Antibody recognition of an Activator of Hsp90 ATPase homologue domain

The surface covered by this antibody Fv is built mainly from β-strands, with adjoining loops and a helix. It combines a hydrophobic patch of aromatic and aliphatic side chains with exposed backbone groups and many charged residues. It belongs to the target, an Activator of Hsp90 ATPase homologue 1/2-like C-terminal domain-containing protein.

Target sequence: MEHEKKEITVKVQVNLSPHIVWEYWTDPEHIVNWNCASDDWHTPTAVNDLQQGGWFRWRMEAKDRSAGFDFEGRYDEIVPNEKIIYTMADGRRVKILFTNVDNNTLITETFDTETLNPADMQRAGWQAILDRFKYYVELNEK

Starting antibody: VH: QVQLVQSGAEVKKPGSSVKVSCKASGGTSSIPDVHWVRQAPGQGLEWIGRITQPFYIINYNQKFKGRATITADKSTSTAYMELSSLRSEDTAVYYCAREDVDGYNSLAYWGQGTLVTVSS VL: QIQLTQSPSSLSASVGDRVTITCSASSSIEYLYWYQQKPGKAPKAWIYYTNKLLSGVPSRFSGSGSGTDYTLTISSLQPEDFATYYCQQSHFGIWTFGGGTKVEIK

The predicted pose of the binder on its target:
Amino acid sequence: MEHEKKEITVKVQVNLSPHIVWEYWTDPEHIVNWNCASDDWHTPTAVNDLQQGGWFRWRMEAKDRSAGFDFEGRYDEIVPNEKIIYTMADGRRVKILFTNVDNNTLITETFDTETLNPADMQRAGWQAILDRFKYYVELNEK
Amino acid sequence: QVQLVQSGAEVKKPGSSVKVSCKASGGTSSIPDVHWVRQAPGQGLEWIGRITQPFYIINYNQKFKGRATITADKSTSTAYMELSSLRSEDTAVYYCAREDVDGYNSLAYWGQGTLVTVSS
Amino acid sequence: QIQLTQSPSSLSASVGDRVTITCSASSSIEYLYWYQQKPGKAPKAWIYYTNKLLSGVPSRFSGSGSGTDYTLTISSLQPEDFATYYCQQSHFGIWTFGGGTKVEIK
Repeated sequence: MEHEKKEITVKVQVNLSPHIVWEYWTDPEHIVNWNCASDDWHTPTAVNDLQQGGWFRWRMEAKDRSAGFDFEGRYDEIVPNEKIIYTMADGRRVKILFTNVDNNTLITETFDTETLNPADMQRAGWQAILDRFKYYVELNEK
Repeated sequence: QVQLVQSGAEVKKPGSSVKVSCKASGGTSSIPDVHWVRQAPGQGLEWIGRITQPFYIINYNQKFKGRATITADKSTSTAYMELSSLRSEDTAVYYCAREDVDGYNSLAYWGQGTLVTVSS
Repeated sequence: QIQLTQSPSSLSASVGDRVTITCSASSSIEYLYWYQQKPGKAPKAWIYYTNKLLSGVPSRFSGSGSGTDYTLTISSLQPEDFATYYCQQSHFGIWTFGGGTKVEIK
């Protein structure tokens, strides 16, 4: 029998076209501004070699200086403005779709789960980053 | 001040497993970037693996993949490392350690170590 | 995984000597880290990002290097510097340590 809930999907609609959303999603100068689940964290640096077989490293830190780590992965597939597939440093896969919906963008992010945290907690954390991305892009383009 | 407190020394038979615990002391509810490092008597440091938050990323040294299992319990602020199929060369002091934010990718805080002795 | 080879494995030196320890990586890395360990104690973080000293580390210590070749230098060895030094790297979430260099008093 397959395991229940071995992947989770989160979504957000951004009221901007896919090519604008793609630029904000992939540019390290933007990644450092949106890549956190809450105001208690920030991403001081990001390296993003956006190509098949390229890798990324985004340094994430608690603002109170209590914790920090590198979020790392390798790109398996990139279709500009449409799709990103990457594998995290621990082997979990993430698939991101940028779907044009009436000149807006539906971002669909499907990630492999880990087994320590409840599924709802994992969903909430990944969704919070997407919601912050939406807020950041829409604020900066208006 | 945060301290890492490990479980006590253990003596094990070959072929068995050991599970070492590492608890953050001082009120912290999580242990980001907890690493496991061992040192056999008179030998160098050997990285076993790590577990990090918030994405709960786990990585292993290839040498230990399949034998080492790293887990954590957020409710008790405790990380665990289990090593299976023990042999005499697994006799070592096992440390948990964590990074200092100011010294990125540098293990600034170390537990007291747990001696695991594997003998028949 | 990236292997780190330290040289020498041990050395004997006198107080006041200049000491250089090397660490070679099996493939290019971005940064190298150094640790000091004294007998019976856990290692101490010493140098991070190749050449930056942790707080409390004496200025006689320095690190340098790039690509695959890195060094730790002690400009004028002091009695408290007799210890074993380890290099470490962390590419793509996989950490490795060098084999260590024991610095002994002559």

Residues are numbered sequentially along each chain, not by an antibody convention. The structures, and the binding outcomes judged from them, are computed rather than measured. Each candidate is compared with its parent, the best design up to that point.

1. The first candidate carries heavy-chain Phe55Leu, in CDR-H2. The phenylalanine lies against target Met60, Phe69, Phe71, Trp126 and Ile129, and its backbone hydrogen-bonds to target Arg92. Computed binding goes down sharply, and the parent is kept. The mutant cannot be placed reliably on the target. Leucine is also hydrophobic, but probably lacks the reach and flat face needed to fill this aromatic site.

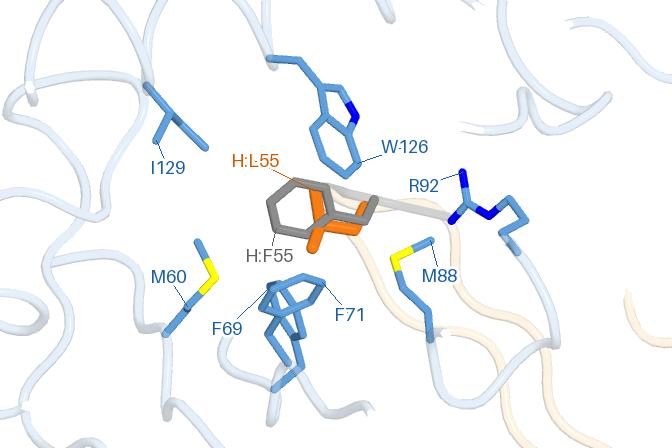
Heavy-chain Phe55Leu, with the old side chain in gray, the new one in orange and target residues, including Phe69, Phe71 and Trp126, in blue. Only one of the repeated predictions is pictured each time, with dashes for its possible hydrogen bonds; the text follows the consensus of the predictions, so the two can differ.

2. Light-chain Gly93Arg alters a CDR-L3 residue whose backbone hydrogen-bonds to target Glu72. The mutation is predicted to destabilize the complex severely and is dropped. No dependable binding geometry emerges. The close backbone approach may leave no room for arginine, or the loop may need a conformation that favors glycine.

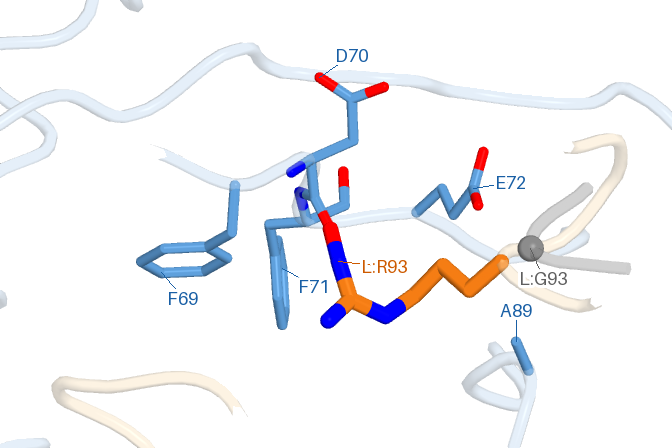
Light-chain Gly93Arg with target Asp70, Phe71, Glu72 and Ala89.

3. Light-chain His91Phe replaces a CDR-L3 histidine that only grazes target Glu72. Computed binding goes up, and this candidate becomes the parent. The new ring rests against target Trp55. Aromatic packing may help in this setting, although the appearance of a contact does not establish it as the cause.

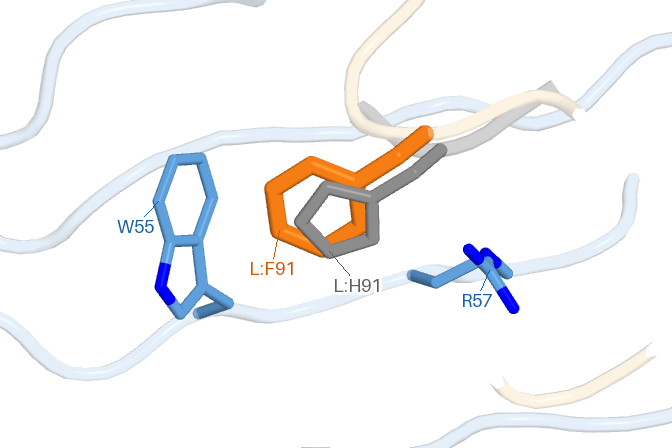
Light-chain His91Phe beside target Trp55 and Arg57.

4. Heavy-chain Phe55Gly removes the ring that, in the new parent, meets target Met60, Phe69, Phe71 and Trp126. Computed binding falls steeply, so phenylalanine stays. The antibody's position becomes uncertain. As with leucine, the likely cause is an underfilled hydrophobic site, and glycine may also loosen the backbone that bonds to target Arg92.

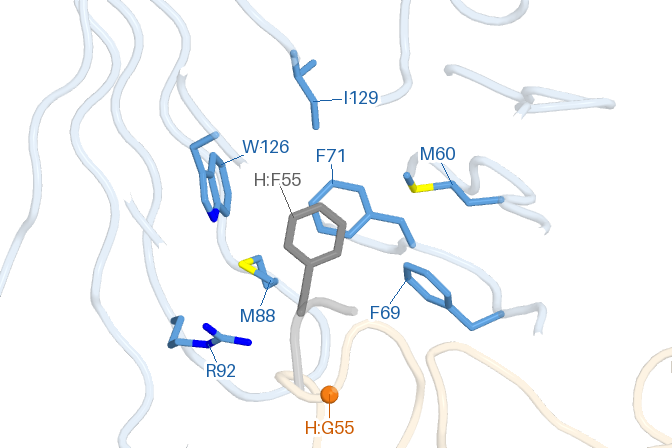
Heavy-chain Phe55Gly, laid onto the parent's pose, among target Met60, Phe69, Phe71 and Trp126.

5. Light-chain Phe92Leu changes a CDR-L3 residue that touches target Trp55, Glu72, Gly73, Arg74, Met88 and Ala89. Computed binding is essentially unchanged, and the parent is retained. Leucine packs only against target Gly73 but preserves the backbone hydrogen bond to Glu72. This suggests that the main chain matters more here than the ring's broad footprint.

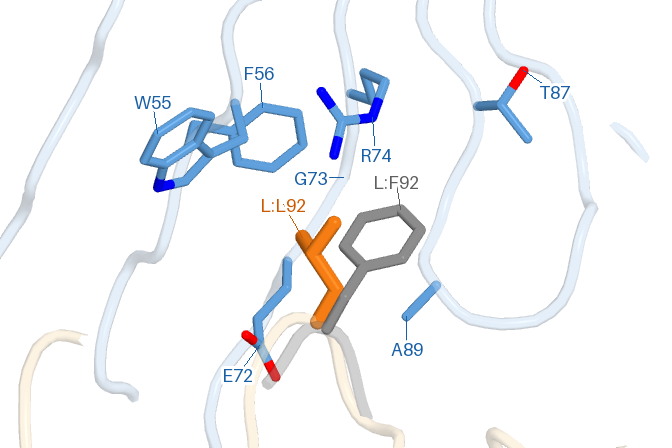
Light-chain Phe92Leu with target Trp55, Glu72, Gly73, Arg74 and Ala89.

6. Heavy-chain Asp102Ser, in CDR-H3, replaces the salt-bridge partner of target Arg65. The mutation is predicted to stabilize the complex and is carried forward. Serine hydrogen-bonds to the same arginine, while heavy-chain Phe55 regains contact with target Ile129. Ion pairs often yield little once desolvation is paid for, and a smaller, neutral partner may let the antibody seat better.

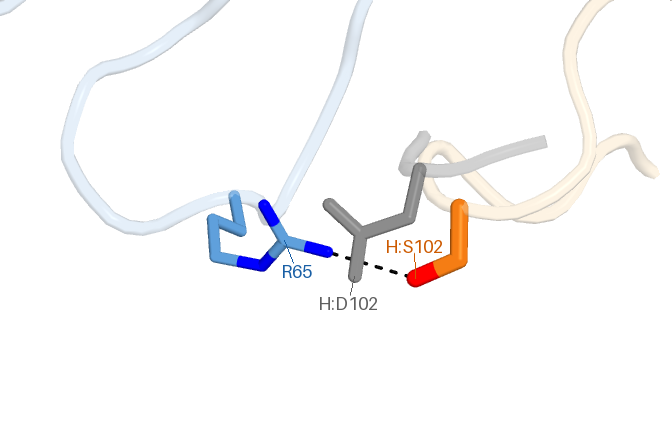
Heavy-chain Asp102Ser beside target Arg65.

7. Heavy-chain Ser102Gln lengthens the side chain that now hydrogen-bonds to target Arg65. Computed binding goes down, and serine is kept. Glutamine lies against the arginine without that bond, and heavy-chain Phe55 loses its contact with target Ile129. Taken with aspartate, the result suggests that a short polar group fits best and that neutrality alone is not enough.

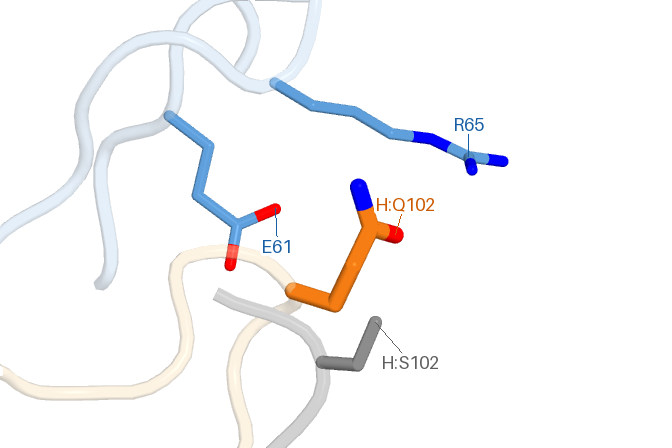
Heavy-chain Ser102Gln near target Glu61 and Arg65, with the parent laid onto the candidate's pose.

8. Heavy-chain Tyr56Thr exchanges a CDR-H2 ring that leans on target loop residues Glu114, Leu116 and Asn117. Predicted stability stays about level, and the parent stands. Threonine still packs against Glu114 and Leu116, hydrogen-bonds to Glu114 and Asn117, and bonds through its backbone to target Arg92. Elsewhere, heavy-chain Val101 reaches target Ser66, and heavy-chain Asn105 hydrogen-bonds to target Arg59. These additions may simply offset the lost aromatic surface.

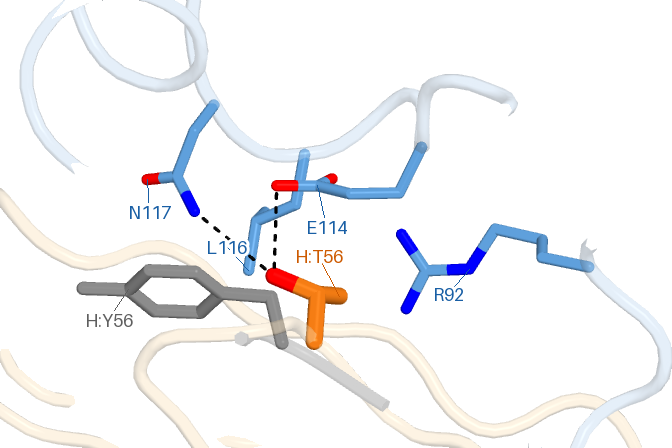
Heavy-chain Tyr56Thr with target Arg92, Glu114, Leu116 and Asn117.

9. Heavy-chain Tyr56His substitutes a smaller ring for the tyrosine on that same target loop. It is predicted to destabilize the complex and is set aside. Histidine touches and hydrogen-bonds to both target Glu114 and Leu116, the latter at its backbone, and heavy-chain Val101 again reaches target Ser66. Unlike tyrosine and threonine, however, histidine misses target Asn117, and its new bonds may not repay the burial of a polar ring.

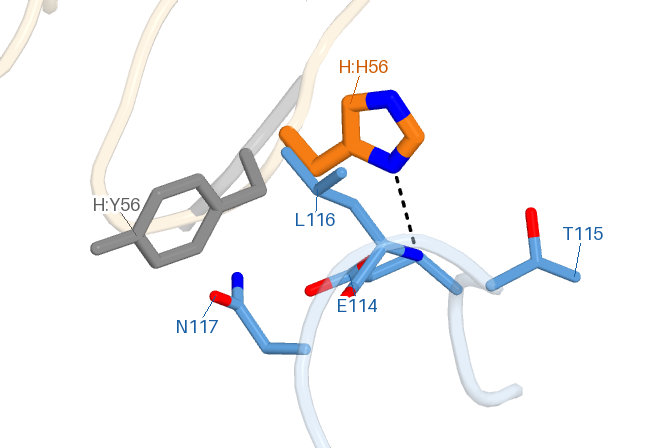
Heavy-chain Tyr56His beside target Glu114, Thr115, Leu116 and Asn117.

10. Heavy-chain Tyr56Asp puts a carboxylate where tyrosine meets target Glu114, Leu116 and Asn117. Computed binding drops far below that of the parent, which keeps its tyrosine. The modelled complex has no well-defined arrangement. Repulsion from Glu114 and a charge beside the nonpolar Leu116 plausibly explain why aspartate fares so much worse than the similarly sized threonine.

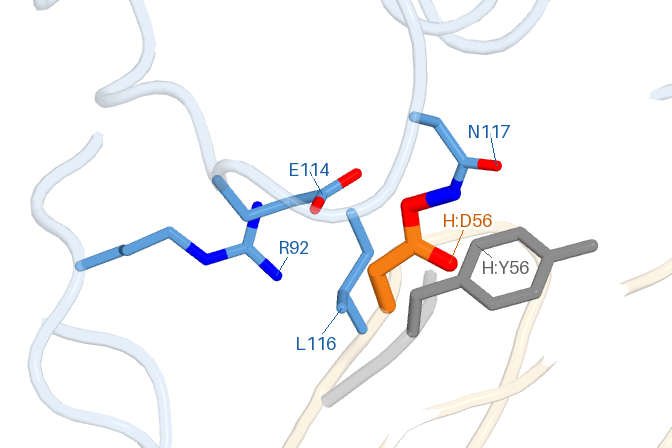
Heavy-chain Tyr56Asp with target Arg92, Glu114, Leu116 and Asn117.

11. Heavy-chain Gln53Leu changes a CDR-H2 residue in marginal contact with target Trp41 and Phe69. The predicted destabilization is large, and glutamine remains. Leucine brushes the same two residues, so the contacts do not explain the loss. One possibility is that glutamine helps maintain the shape of the loop.

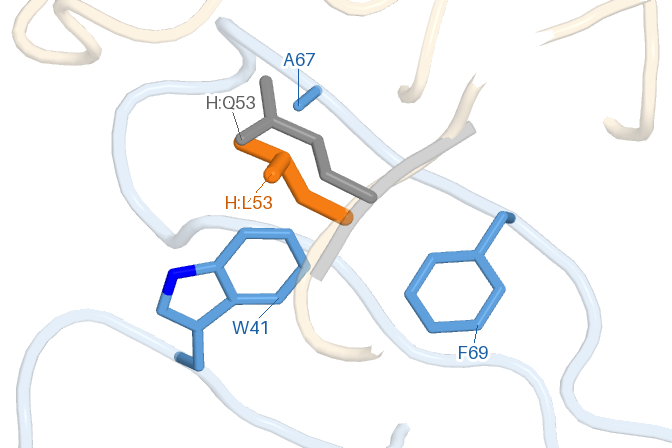
Heavy-chain Gln53Leu near target Trp41, Ala67 and Phe69.

12. Light-chain Phe91Met puts a flexible chain in place of a ring that, in the current parent's model, only skims target Arg74. Computed binding goes down greatly, and the mutation is discarded. The candidate has no trustworthy placement, and so slight an original contact cannot account for the size of the effect.

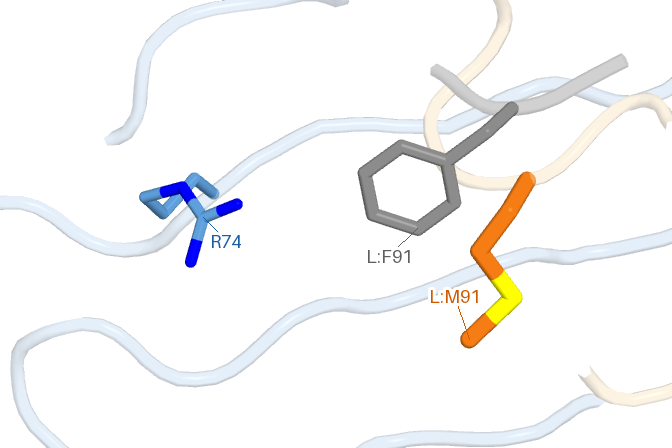
Light-chain Phe91Met with target Arg74.

13. Heavy-chain Pro54Leu replaces a CDR-H2 proline that sits against target Trp41, Met60 and Phe69. Computed binding goes up by a large margin, making this candidate the parent. Leucine meets the same three residues. Its branched side chain probably fills the hydrophobic space among them more completely, and release of proline's backbone constraint may also help.

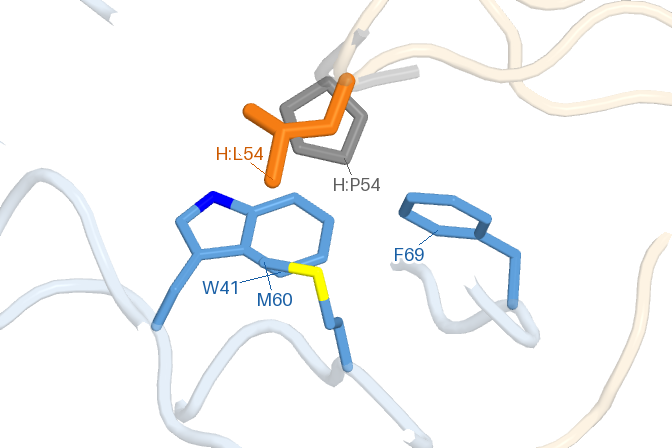
Heavy-chain Pro54Leu against target Trp41, Met60 and Phe69.

14. Light-chain Phe91Asp replaces the ring, which in this parent again rests on target Trp55, with a short acid. Computed binding holds about steady, and the parent is kept. Aspartate makes no persistent target contact. On the heavy chain, Val2, Thr28 and Gln53 gain contacts with target Ser66, Asp64 and Trp41, respectively, while Lys74 loses its hydrogen bond to target Asn117. The ring therefore seems dispensable in this parent, perhaps because the interface readjusts. Methionine was tested in a different parent, so the two substitutions are not directly comparable.

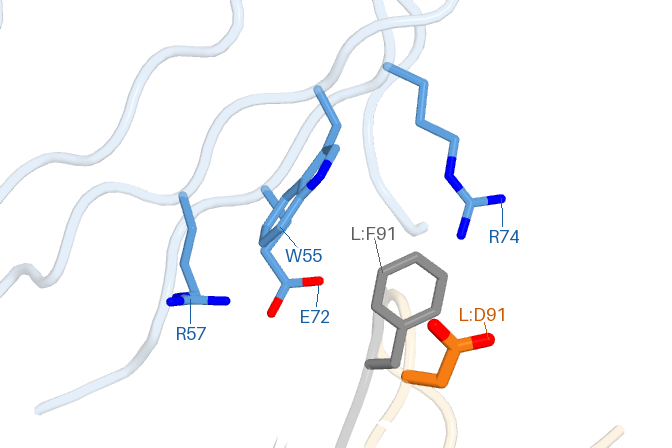
Light-chain Phe91Asp with target Trp55, Arg57, Glu72 and Arg74.

The best design overall is candidate 13, which combines heavy-chain Pro54Leu/Asp102Ser with light-chain His91Phe. Its computed binding is far above that of the starting antibody, and its interface is predicted with confidence.

Final antibody: VH: QVQLVQSGAEVKKPGSSVKVSCKASGGTSSIPDVHWVRQAPGQGLEWIGRITQLFYIINYNQKFKGRATITADKSTSTAYMELSSLRSEDTAVYYCAREDVSGYNSLAYWGQGTLVTVSS VL: QIQLTQSPSSLSASVGDRVTITCSASSSIEYLYWYQQKPGKAPKAWIYYTNKLLSGVPSRFSGSGSGTDYTLTISSLQPEDFATYYCQQSFFGIWTFGGGTKVEIK

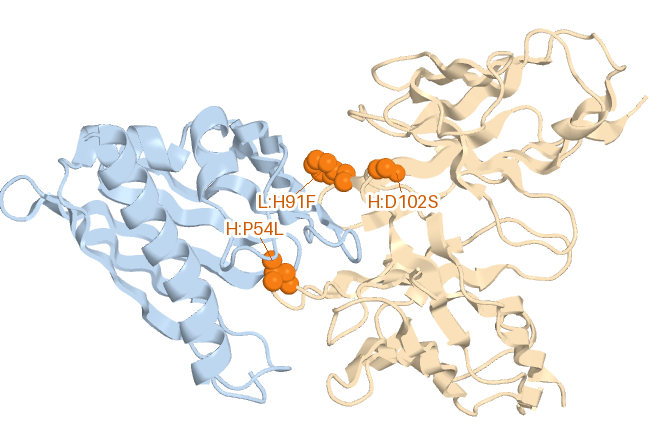
The final complex, with the target in pale blue, the antibody in pale orange and the side chains that differ from the start as orange spheres.

The predictions favor a binder that fills the target's hydrophobic patch around Met60, Phe69 and Phe71, using an aromatic ring at heavy-chain 55 and leucine at 54, supported by Ile57. They prefer a small polar residue at heavy-chain 102, near target Arg65, and glycine at light-chain 93, where the backbone joins that of light-chain 92 in bonding to target Glu72. Salt bridges from heavy-chain Glu99 to target Arg59 and from light-chain Glu30 to target Arg57 appear in both the starting and final models but are untested.

There is more latitude at heavy-chain 56, which accepts tyrosine or threonine, and at light-chain 92, which accepts phenylalanine or leucine. Light-chain 91 favors phenylalanine over histidine or methionine, yet tolerates aspartate in the final background. The predictions argue against shrinking heavy-chain Phe55, replacing heavy-chain Gln53 with leucine, putting arginine at light-chain 93, or placing histidine, and especially aspartate, at heavy-chain 56 beside target Glu114.